# Editing a minibinder against a UTRA domain-containing protein

A valine on one strand of the target offered a binder two kinds of contact at once: a backbone for hydrogen bonding and a nonpolar side chain for packing. The target was a UTRA domain-containing protein from Propionibacteriales, and its partner was a 64-residue minibinder. All structures and effects on binding described here were computed, not measured.

Target sequence: MIPSSWLPSYRADDLELIGYLAPAEPGADGEQVVPMTLLGTPLGAPMSVPAAEQVLEEVGLSYLAERWLLRHDDGPLAGQEQQVVVVEVTPESAVLSTADFALVVGSSRLGEPLRVELPTDRLRPLPR

Starting binder sequence: NMKEYHFLAFQRRPGELPRIVVVFVRVESDDDDATVARLKREIAAALKDGPDVTVDVEFVYVEN

Folding the sequences together gives this model.
Amino acid sequence: MIPSSWLPSYRADDLELIGYLAPAEPGADGEQVVPMTLLGTPLGAPMSVPAAEQVLEEVGLSYLAERWLLRHDDGPLAGQEQQVVVVEVTPESAVLSTADFALVVGSSRLGEPLRVELPTDRLRPLPR
Amino acid sequence: NMKEYHFLAFQRRPGELPRIVVVFVRVESDDDDATVARLKREIAAALKDGPDVTVDVEFVYVEN
């Protein structure tokens, strides 16, 4: 679950959610933040709020549409990485699919759904 | 001439942060602009699952 202490950050043009600002230190006055993706991964060292918002604006959201490798830490696939796509993101979790196919309007052909609680360090981008 | 179109859909209920849905669709297409416009409407319609739900759809990219 994305921590409630992380502040939502919005794109200037249309006010869509693009990430979060995480306080750099617990109990600090909040003058420093870390820009975080919608998956809750850091995009840099602690910085000023305006700088962090600029980082999120420049990164955008296209990373959500990429193919990813999911690290399995337990179960029958422990120690392996599995190619997945992101299907949906909420503050609580990301839903992933193992299938390499698209959602078709009126019907959906998705692989086995996998849910990962956010934030996560189990996902890395698959190079194109 | 199969192409793969990628979108983000922002599904929102009042007072909540959006549920962001990642959509890709593999279709034959000779006109990217027309295809993107059609797919945006279809995705938005599919995700509007209540009268107070709003859906905004953003095209990300297309590939072969």
């Amino acid at each position: 679950m994305i921590p409630s202490s992380w502040l939502p950050s919005y794109r200037a043009d249309d006010l869509e959610l693009i990430g979060y600002l995480a306080p750099a230190e617990p109990g600090a006055d909040g003058e420093q933040v870390v820009p975080m993706t919608l998956l809750g991964t850091p995009l840099g060292a602690p910085m000023s709020v305006p700088a962090a918002e600029q980082v999120l604006e420049e990164v955008g959201l296209s990373y959500l549409a990429e193919r990813w490798l999911l690290r399995h830490d337990d179960g029958p696939l422990a120690g392996q990485e599995q190619q997945v796509v992101v299907v949906e993101v909420t503050p609580e979790s990301a839903v992933l699919s193992t299938a390499d196919f698209a959602l078709v309007v009126g019907s959906s052909r998705l692989g086995e759904p996998l849910r990962v609680e956010l934030p996560t360090d189990r996902l890395r981008p698959l190079p194109r | 001439n199969m192409k793969e179109y990628h979108f983000l859909a922002f599904q929102r209920r009042p007072g909540e942060l959006p549920r962001i849905v990642v959509v890709f669709v593999r279709v034959e297409s000779d006109d990217d602009d027309a295809t993107v416009a059609r797919l945006k409407r279809e995705i938005a319609a599919a995700l509007k699952d209540g009268p107070d739900v709003t859906v905004d759809v953003e095209f990300v990219y297309v590939e072969n």

That valine was target V87. The binder's second strand ran alongside it, with backbone hydrogen bonds from binder V22 to target V87 and from binder I20 to target V89. The first strand lay against the target helix bearing L61 and L64, and salt bridges flanked this nonpolar center. Each design below was made from, and compared with, the best sequence up to that point, called the parent sequence.

## F10->D + D56->T

As a result of F10->D + D56->T, predicted affinity was lost, and the pair was dropped. Binder F10, on the first strand, had packed against target E16 and L61, while binder loop residue D56 lay near the like charge of E16. The variant could not be placed confidently on the target. Trading an aromatic ring for a carboxylate beside E16 may have been costly, but the two edits were not separated.

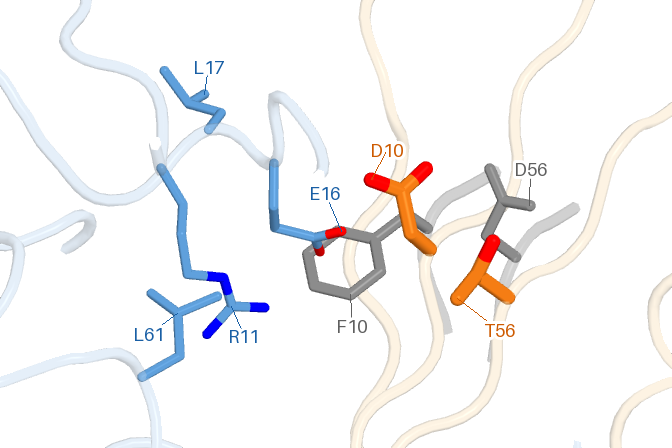
F10->D + D56->T near target R11, E16, L17 and L61, with old side chains in gray, new ones in orange and target residues in blue. Dashes in these pictures mark polar contacts in a single prediction; the description keeps to bonds found in a majority of the models.

## A46->R

For predicted binding, A46->R was beneficial. This binder helix position packed against target V105 both before and after the edit. The long aliphatic stem of arginine may cover a valine better than a methyl group can, although no new partner appeared. R46 entered the parent sequence.

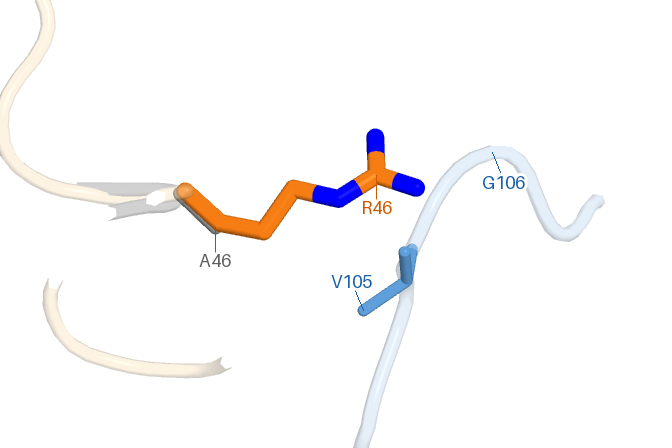
A46->R beside target V105 and G106.

## I20->V

The I20->V variant's affinity was estimated to be close to that of the parent sequence. Both residues made the backbone hydrogen bond to target V89, and both are beta-branched and suited to a strand, which probably made the exchange easy. The binder kept I20.

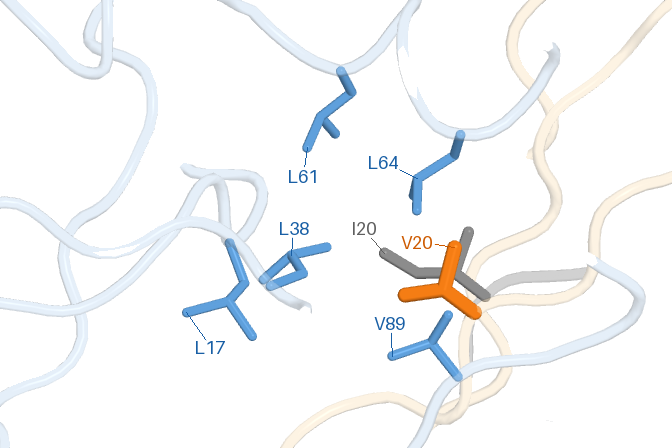
I20->V among target L17, L38, L61, L64 and V89.

## Y61->M

Modelled binding after Y61->M was on par with that of the parent sequence. Binder Y61, on the third strand, had hydrogen-bonded to the backbone of target A65, which methionine only grazed. Binder H6 gained a bond to that same backbone, perhaps offsetting the loss. The edit was not kept.

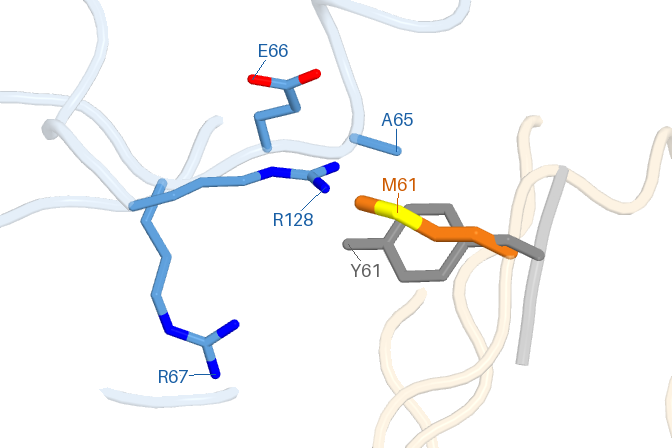
Y61->M near target A65, E66, R67 and R128.

## Y61->R

Y61->R brought a large gain in predicted affinity. Arginine preserved the hydrogen bond to the backbone of target A65 and added a salt bridge to target E66. Binder H6 also bonded to and packed against A65. Since the H6 bond had appeared with methionine to no net benefit, the salt bridge was the likelier source of the gain. R61 was carried forward.

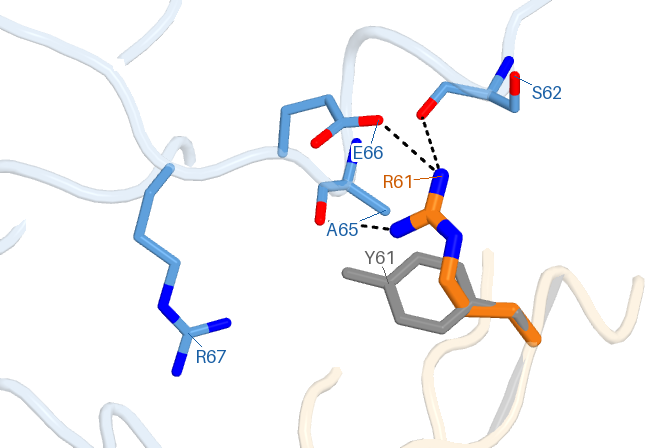
Y61->R near target S62, A65, E66 and R67.

## R61->L

For predicted binding, R61->L was very harmful, and R61 stayed. Leucine, lacking both charge and side-chain donors, gave up the bonds to target A65 and E66 and found no lasting partner. Binder I20 also lost its packing on target L64, although binder L47 reached target V105. The result supported a preference for a long, positive side chain here.

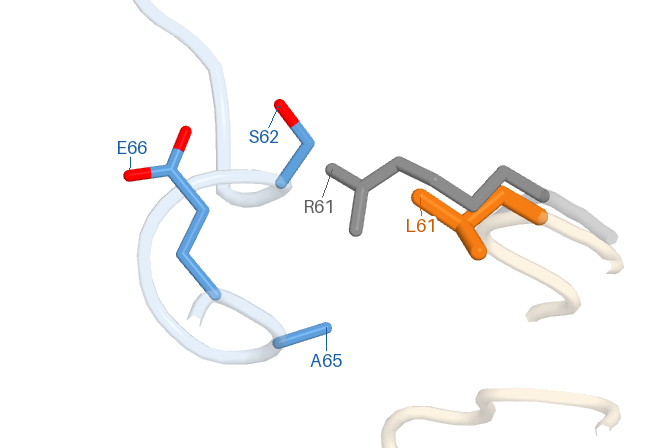
R61->L beside target S62, A65 and E66.

## L39->Y

The L39->Y variant's estimated affinity was close to that of the parent sequence. Neither side chain at this binder helix position made sustained contact with the target, so the ring and hydroxyl had no evident partner there. The parent sequence was unchanged.

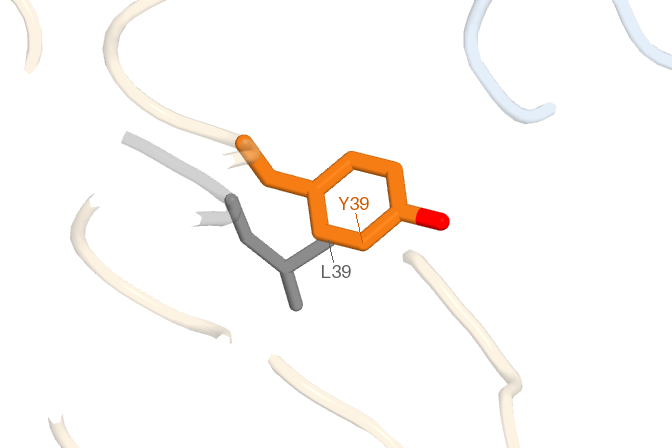
L39->Y, with no target residue near enough to be drawn.

## H6->R

Computed binding after H6->R matched that of the parent sequence, and H6 was retained. At this first-strand position, arginine kept histidine's packing and backbone hydrogen bond with target A65 and added a salt bridge to target E66. However, it also approached the positive target R67, and binder R61 lost its own bond to A65. These effects may have cancelled.

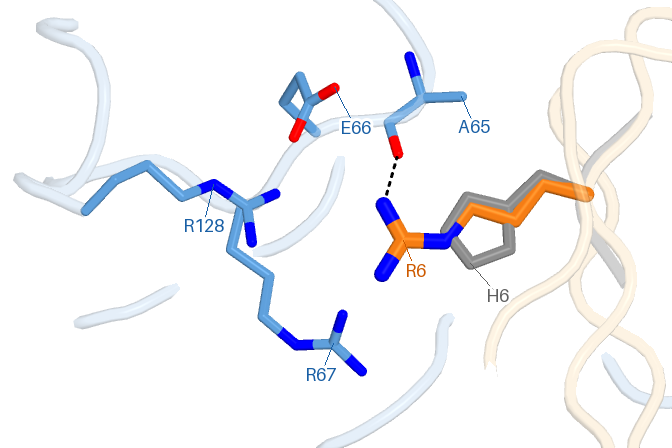
H6->R near target A65, E66, R67 and R128.

## D33->A

As a result of D33->A, predicted affinity was neither gained nor lost. Alanine generally suits a helix, but this binder helix position engaged the target in neither form. The edit was set aside.

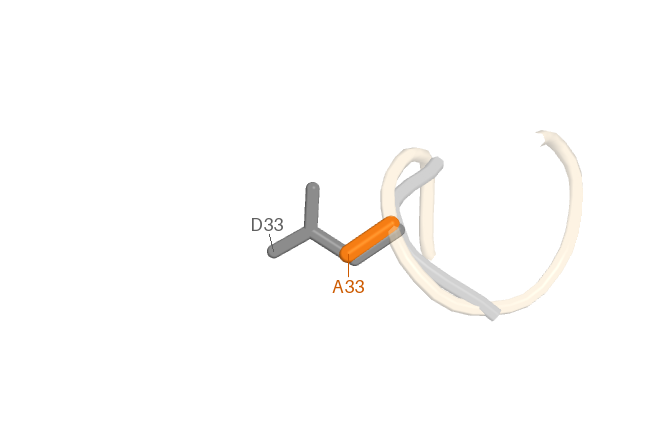
D33->A, with no target residue within drawing range.

## E58->W

E58->W was harmful to modelled binding and was discarded. Binder E58, on the third strand, had formed a salt bridge with target R11 while lying near the acidic target D14. Tryptophan packed against target R11, D14, E16 and L61 and hydrogen-bonded to D14. Yet the salt bridge was gone, as were the contacts of binder H6 with target A65 and the packing of binder I20 on target L64. The added local packing apparently could not repay those losses.

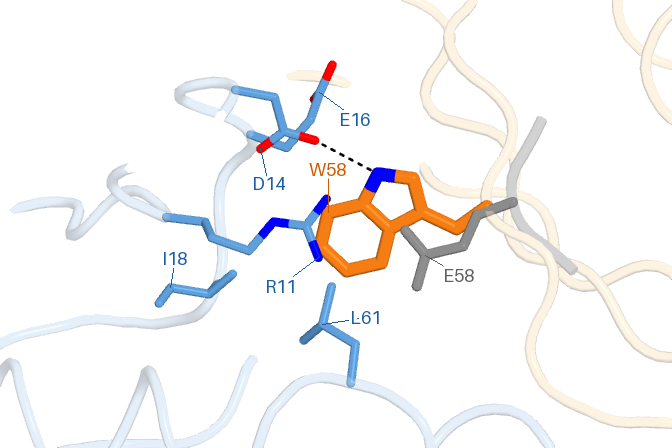
E58->W among target R11, D14, E16, I18 and L61.

## R12->V

The R12->V variant was estimated to bind about as well as the parent sequence. Binder R12 had formed a salt bridge from a loop to target E16, whereas valine had no regular partner. Such a bridge may be worth little when water competes for both charges. R12 remained.

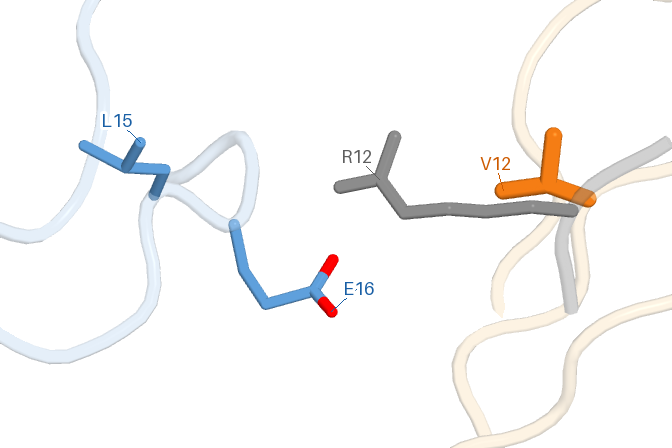
R12->V beside target L15 and E16.

## V22->L

Predicted binding after V22->L was far worse than that of the parent sequence, so V22 stayed. Like valine, leucine packed against target L64, A65, V86 and V87 and kept the backbone bond to V87. The losses lay nearby, where binder H6 parted from target A65 and binder I20 from target L64. A longer side chain in this snug site plausibly wedged the neighboring surfaces apart.

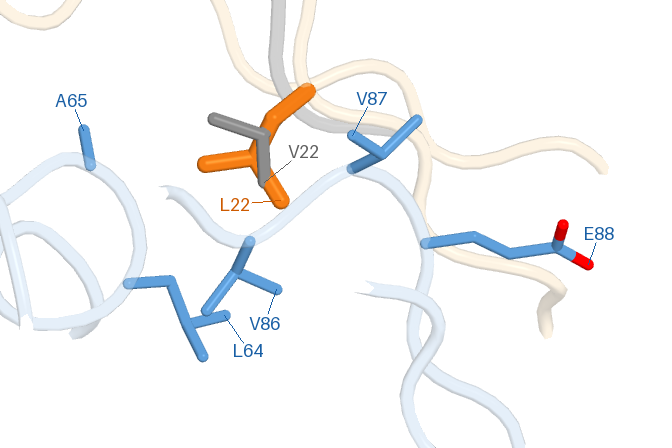
V22->L among target L64, A65, V86, V87 and E88.

## L47->Y

L47->Y produced neither a gain nor a loss of computed affinity and was not adopted. Neither residue at this binder helix position held a target contact. Elsewhere, binder R26 and I43 gained packing on target A102 and V105, respectively, while binder H6 lost its hydrogen bond to target A65, possibly an even trade.

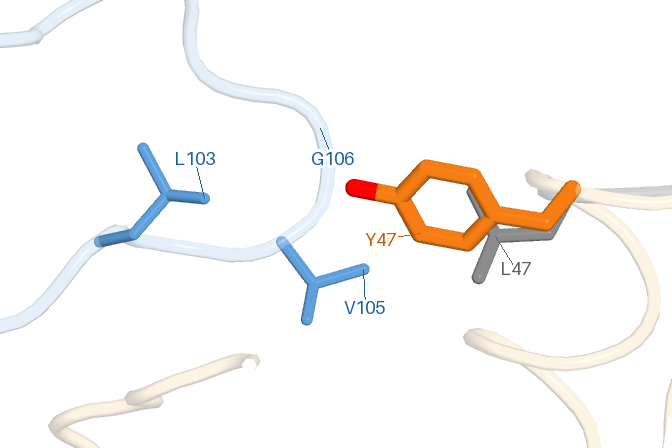
L47->Y near target L103, V105 and G106.

## E58->I + V60->F

For predicted binding, E58->I + V60->F was detrimental, and neither third-strand edit was kept. Binder I58 only brushed target R11, D14 and E16, forfeiting the salt bridge to R11. Binder V60 had packed on target S62 and A65, but phenylalanine met only A65. The bridge from binder E4 to target R67 and the contacts of binder H6 with A65 also disappeared. New packing by binder L17 on target P8 and binder I20 on target L38 seemingly fell short of compensating. Neither edit alone could be blamed.

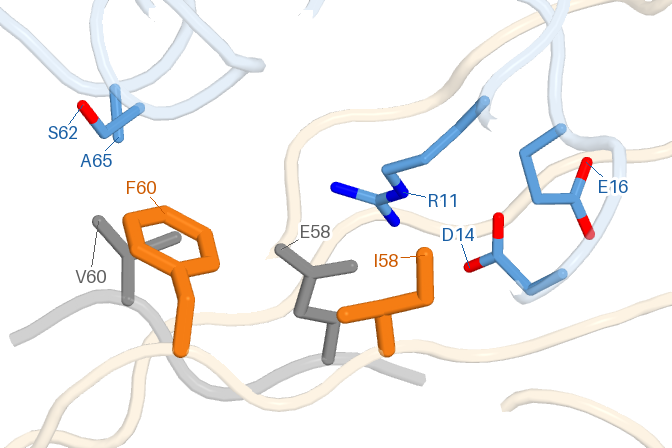
E58->I + V60->F near target R11, D14, E16, S62 and A65.

## Q11->V

The Q11->V variant's affinity was estimated to be higher than that of the parent sequence. Contacts did not explain this, as neither residue steadily touched the target. Valine favors strands and may have steadied the binder's first strand next to F10. V11 joined the parent sequence.

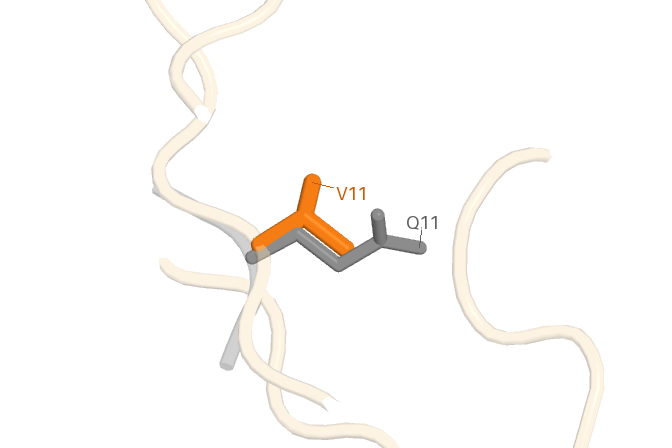
Q11->V, with no target residue close enough to show.

## F10->P + R19->I

Modelled binding after F10->P + R19->I was worse than that of the parent sequence, and both edits were dropped. Binder P10 still touched target E16 but no longer reached target L61; proline also lacks the amide hydrogen used in strand pairing. On the second strand, binder I19 packed on target E88 and T90 but could not replace arginine's salt bridge to E88. Either loss could have mattered, despite new packing of binder L17 on target E92.

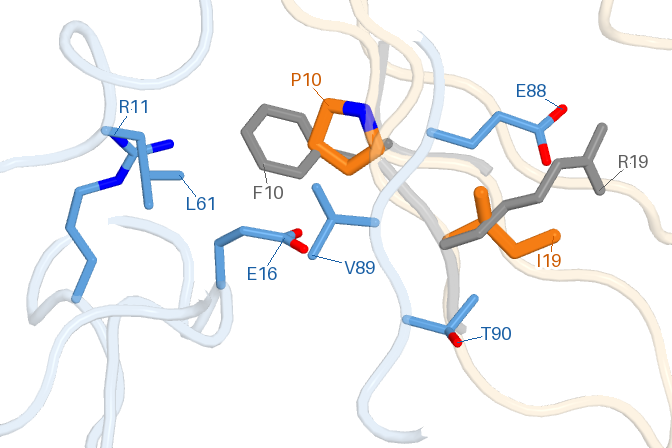
F10->P + R19->I near target R11, E16, L61, E88, V89 and T90.

## L39->Y + D56->P

As a result of L39->Y + D56->P, predicted affinity was gained, and both edits were carried forward. Binder Y39 again had no lasting target contact. Proline removed the binder's negative charge near target E16, which it merely skimmed, and may have stiffened the loop. The gain came despite the loss of a backbone hydrogen bond between binder F24 and target L103. Because L39->Y alone had been neutral in an earlier parent sequence, D56->P was the likelier contributor, though it was never tested alone.

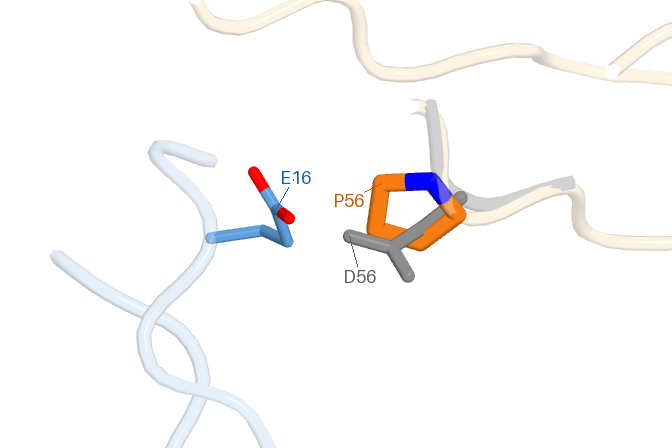
D56->P beside target E16.

## E4->Q + V22->W

For predicted binding, E4->Q + V22->W was severely harmful, and the pair was rejected. Binder E4, on the first strand, had bridged to target R67, and binder V22 had nestled among target L64, A65, V86 and V87. No reliable arrangement of the new complex emerged. Crowding by tryptophan would agree with the leucine result, but neutralizing E4 could also have contributed.

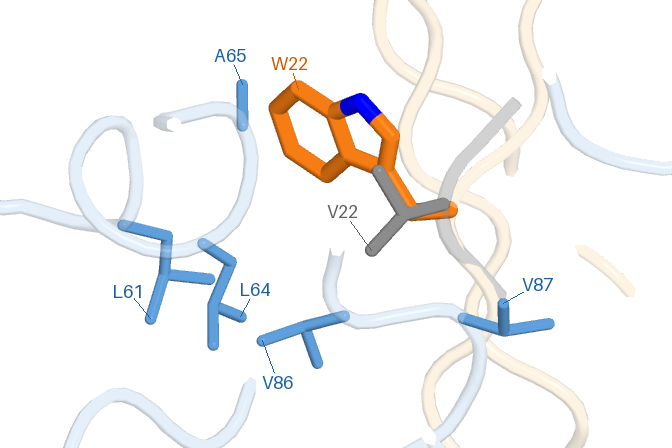
V22->W among target L61, L64, A65, V86 and V87.

## H6->M

The H6->M variant's estimated affinity stayed near that of the parent sequence. Methionine packed against target A65 as histidine had, while binder R61 lost a hydrogen bond to the backbone of target S62. As with arginine, covering A65 seemed not to require a ring. H6 was kept.

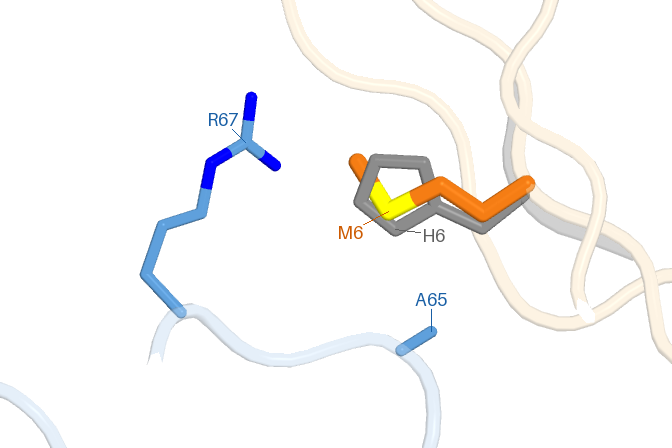
H6->M beside target A65 and R67.

## A46->R + Y61->R + Q11->V + L39->Y + D56->P

The best design combined these five edits. It had a confidently modelled interface and was predicted to bind far better than the starting sequence.

Final binder sequence: NMKEYHFLAFVRRPGELPRIVVVFVRVESDDDDATVARYKREIAARLKDGPDVTVPVEFVRVEN

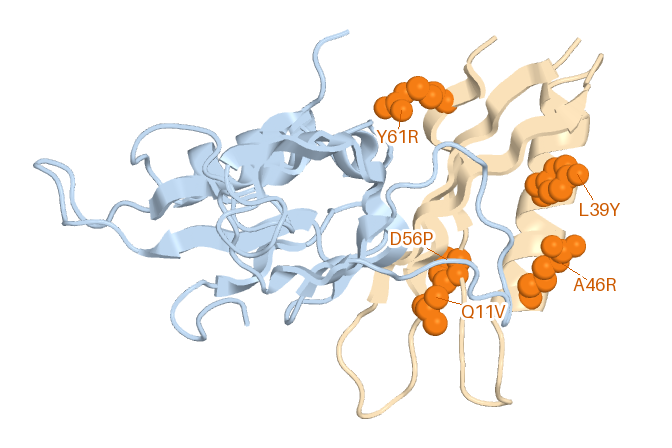
The final complex, with the target in pale blue, the binder in pale orange and side chains that differ from the start as orange spheres.

The predictions favored a binder that paired its backbone at positions 20 and 22 with target V89 and V87. Binder position 20 accepted isoleucine or valine, whereas position 22 did best with a compact valine. Binder L8 and F10 supplied nonpolar cover for target L61, and both designs that replaced F10 fared worse, though each carried a second edit.

Around this center, the clearest preference was for arginine at binder position 61, reaching target E66 and the backbone of A65. Arginine at binder position 46, against target V105, and glutamate at 58, facing target R11, were also favored, as were binder V11 and the combination of Y39 with P56. Binder positions 6, 12, 33 and 47 tolerated the replacements tried. The predictions argued against enlarging binder V22, placing leucine at 61, or trading the salt bridge of binder E58 for hydrophobic bulk.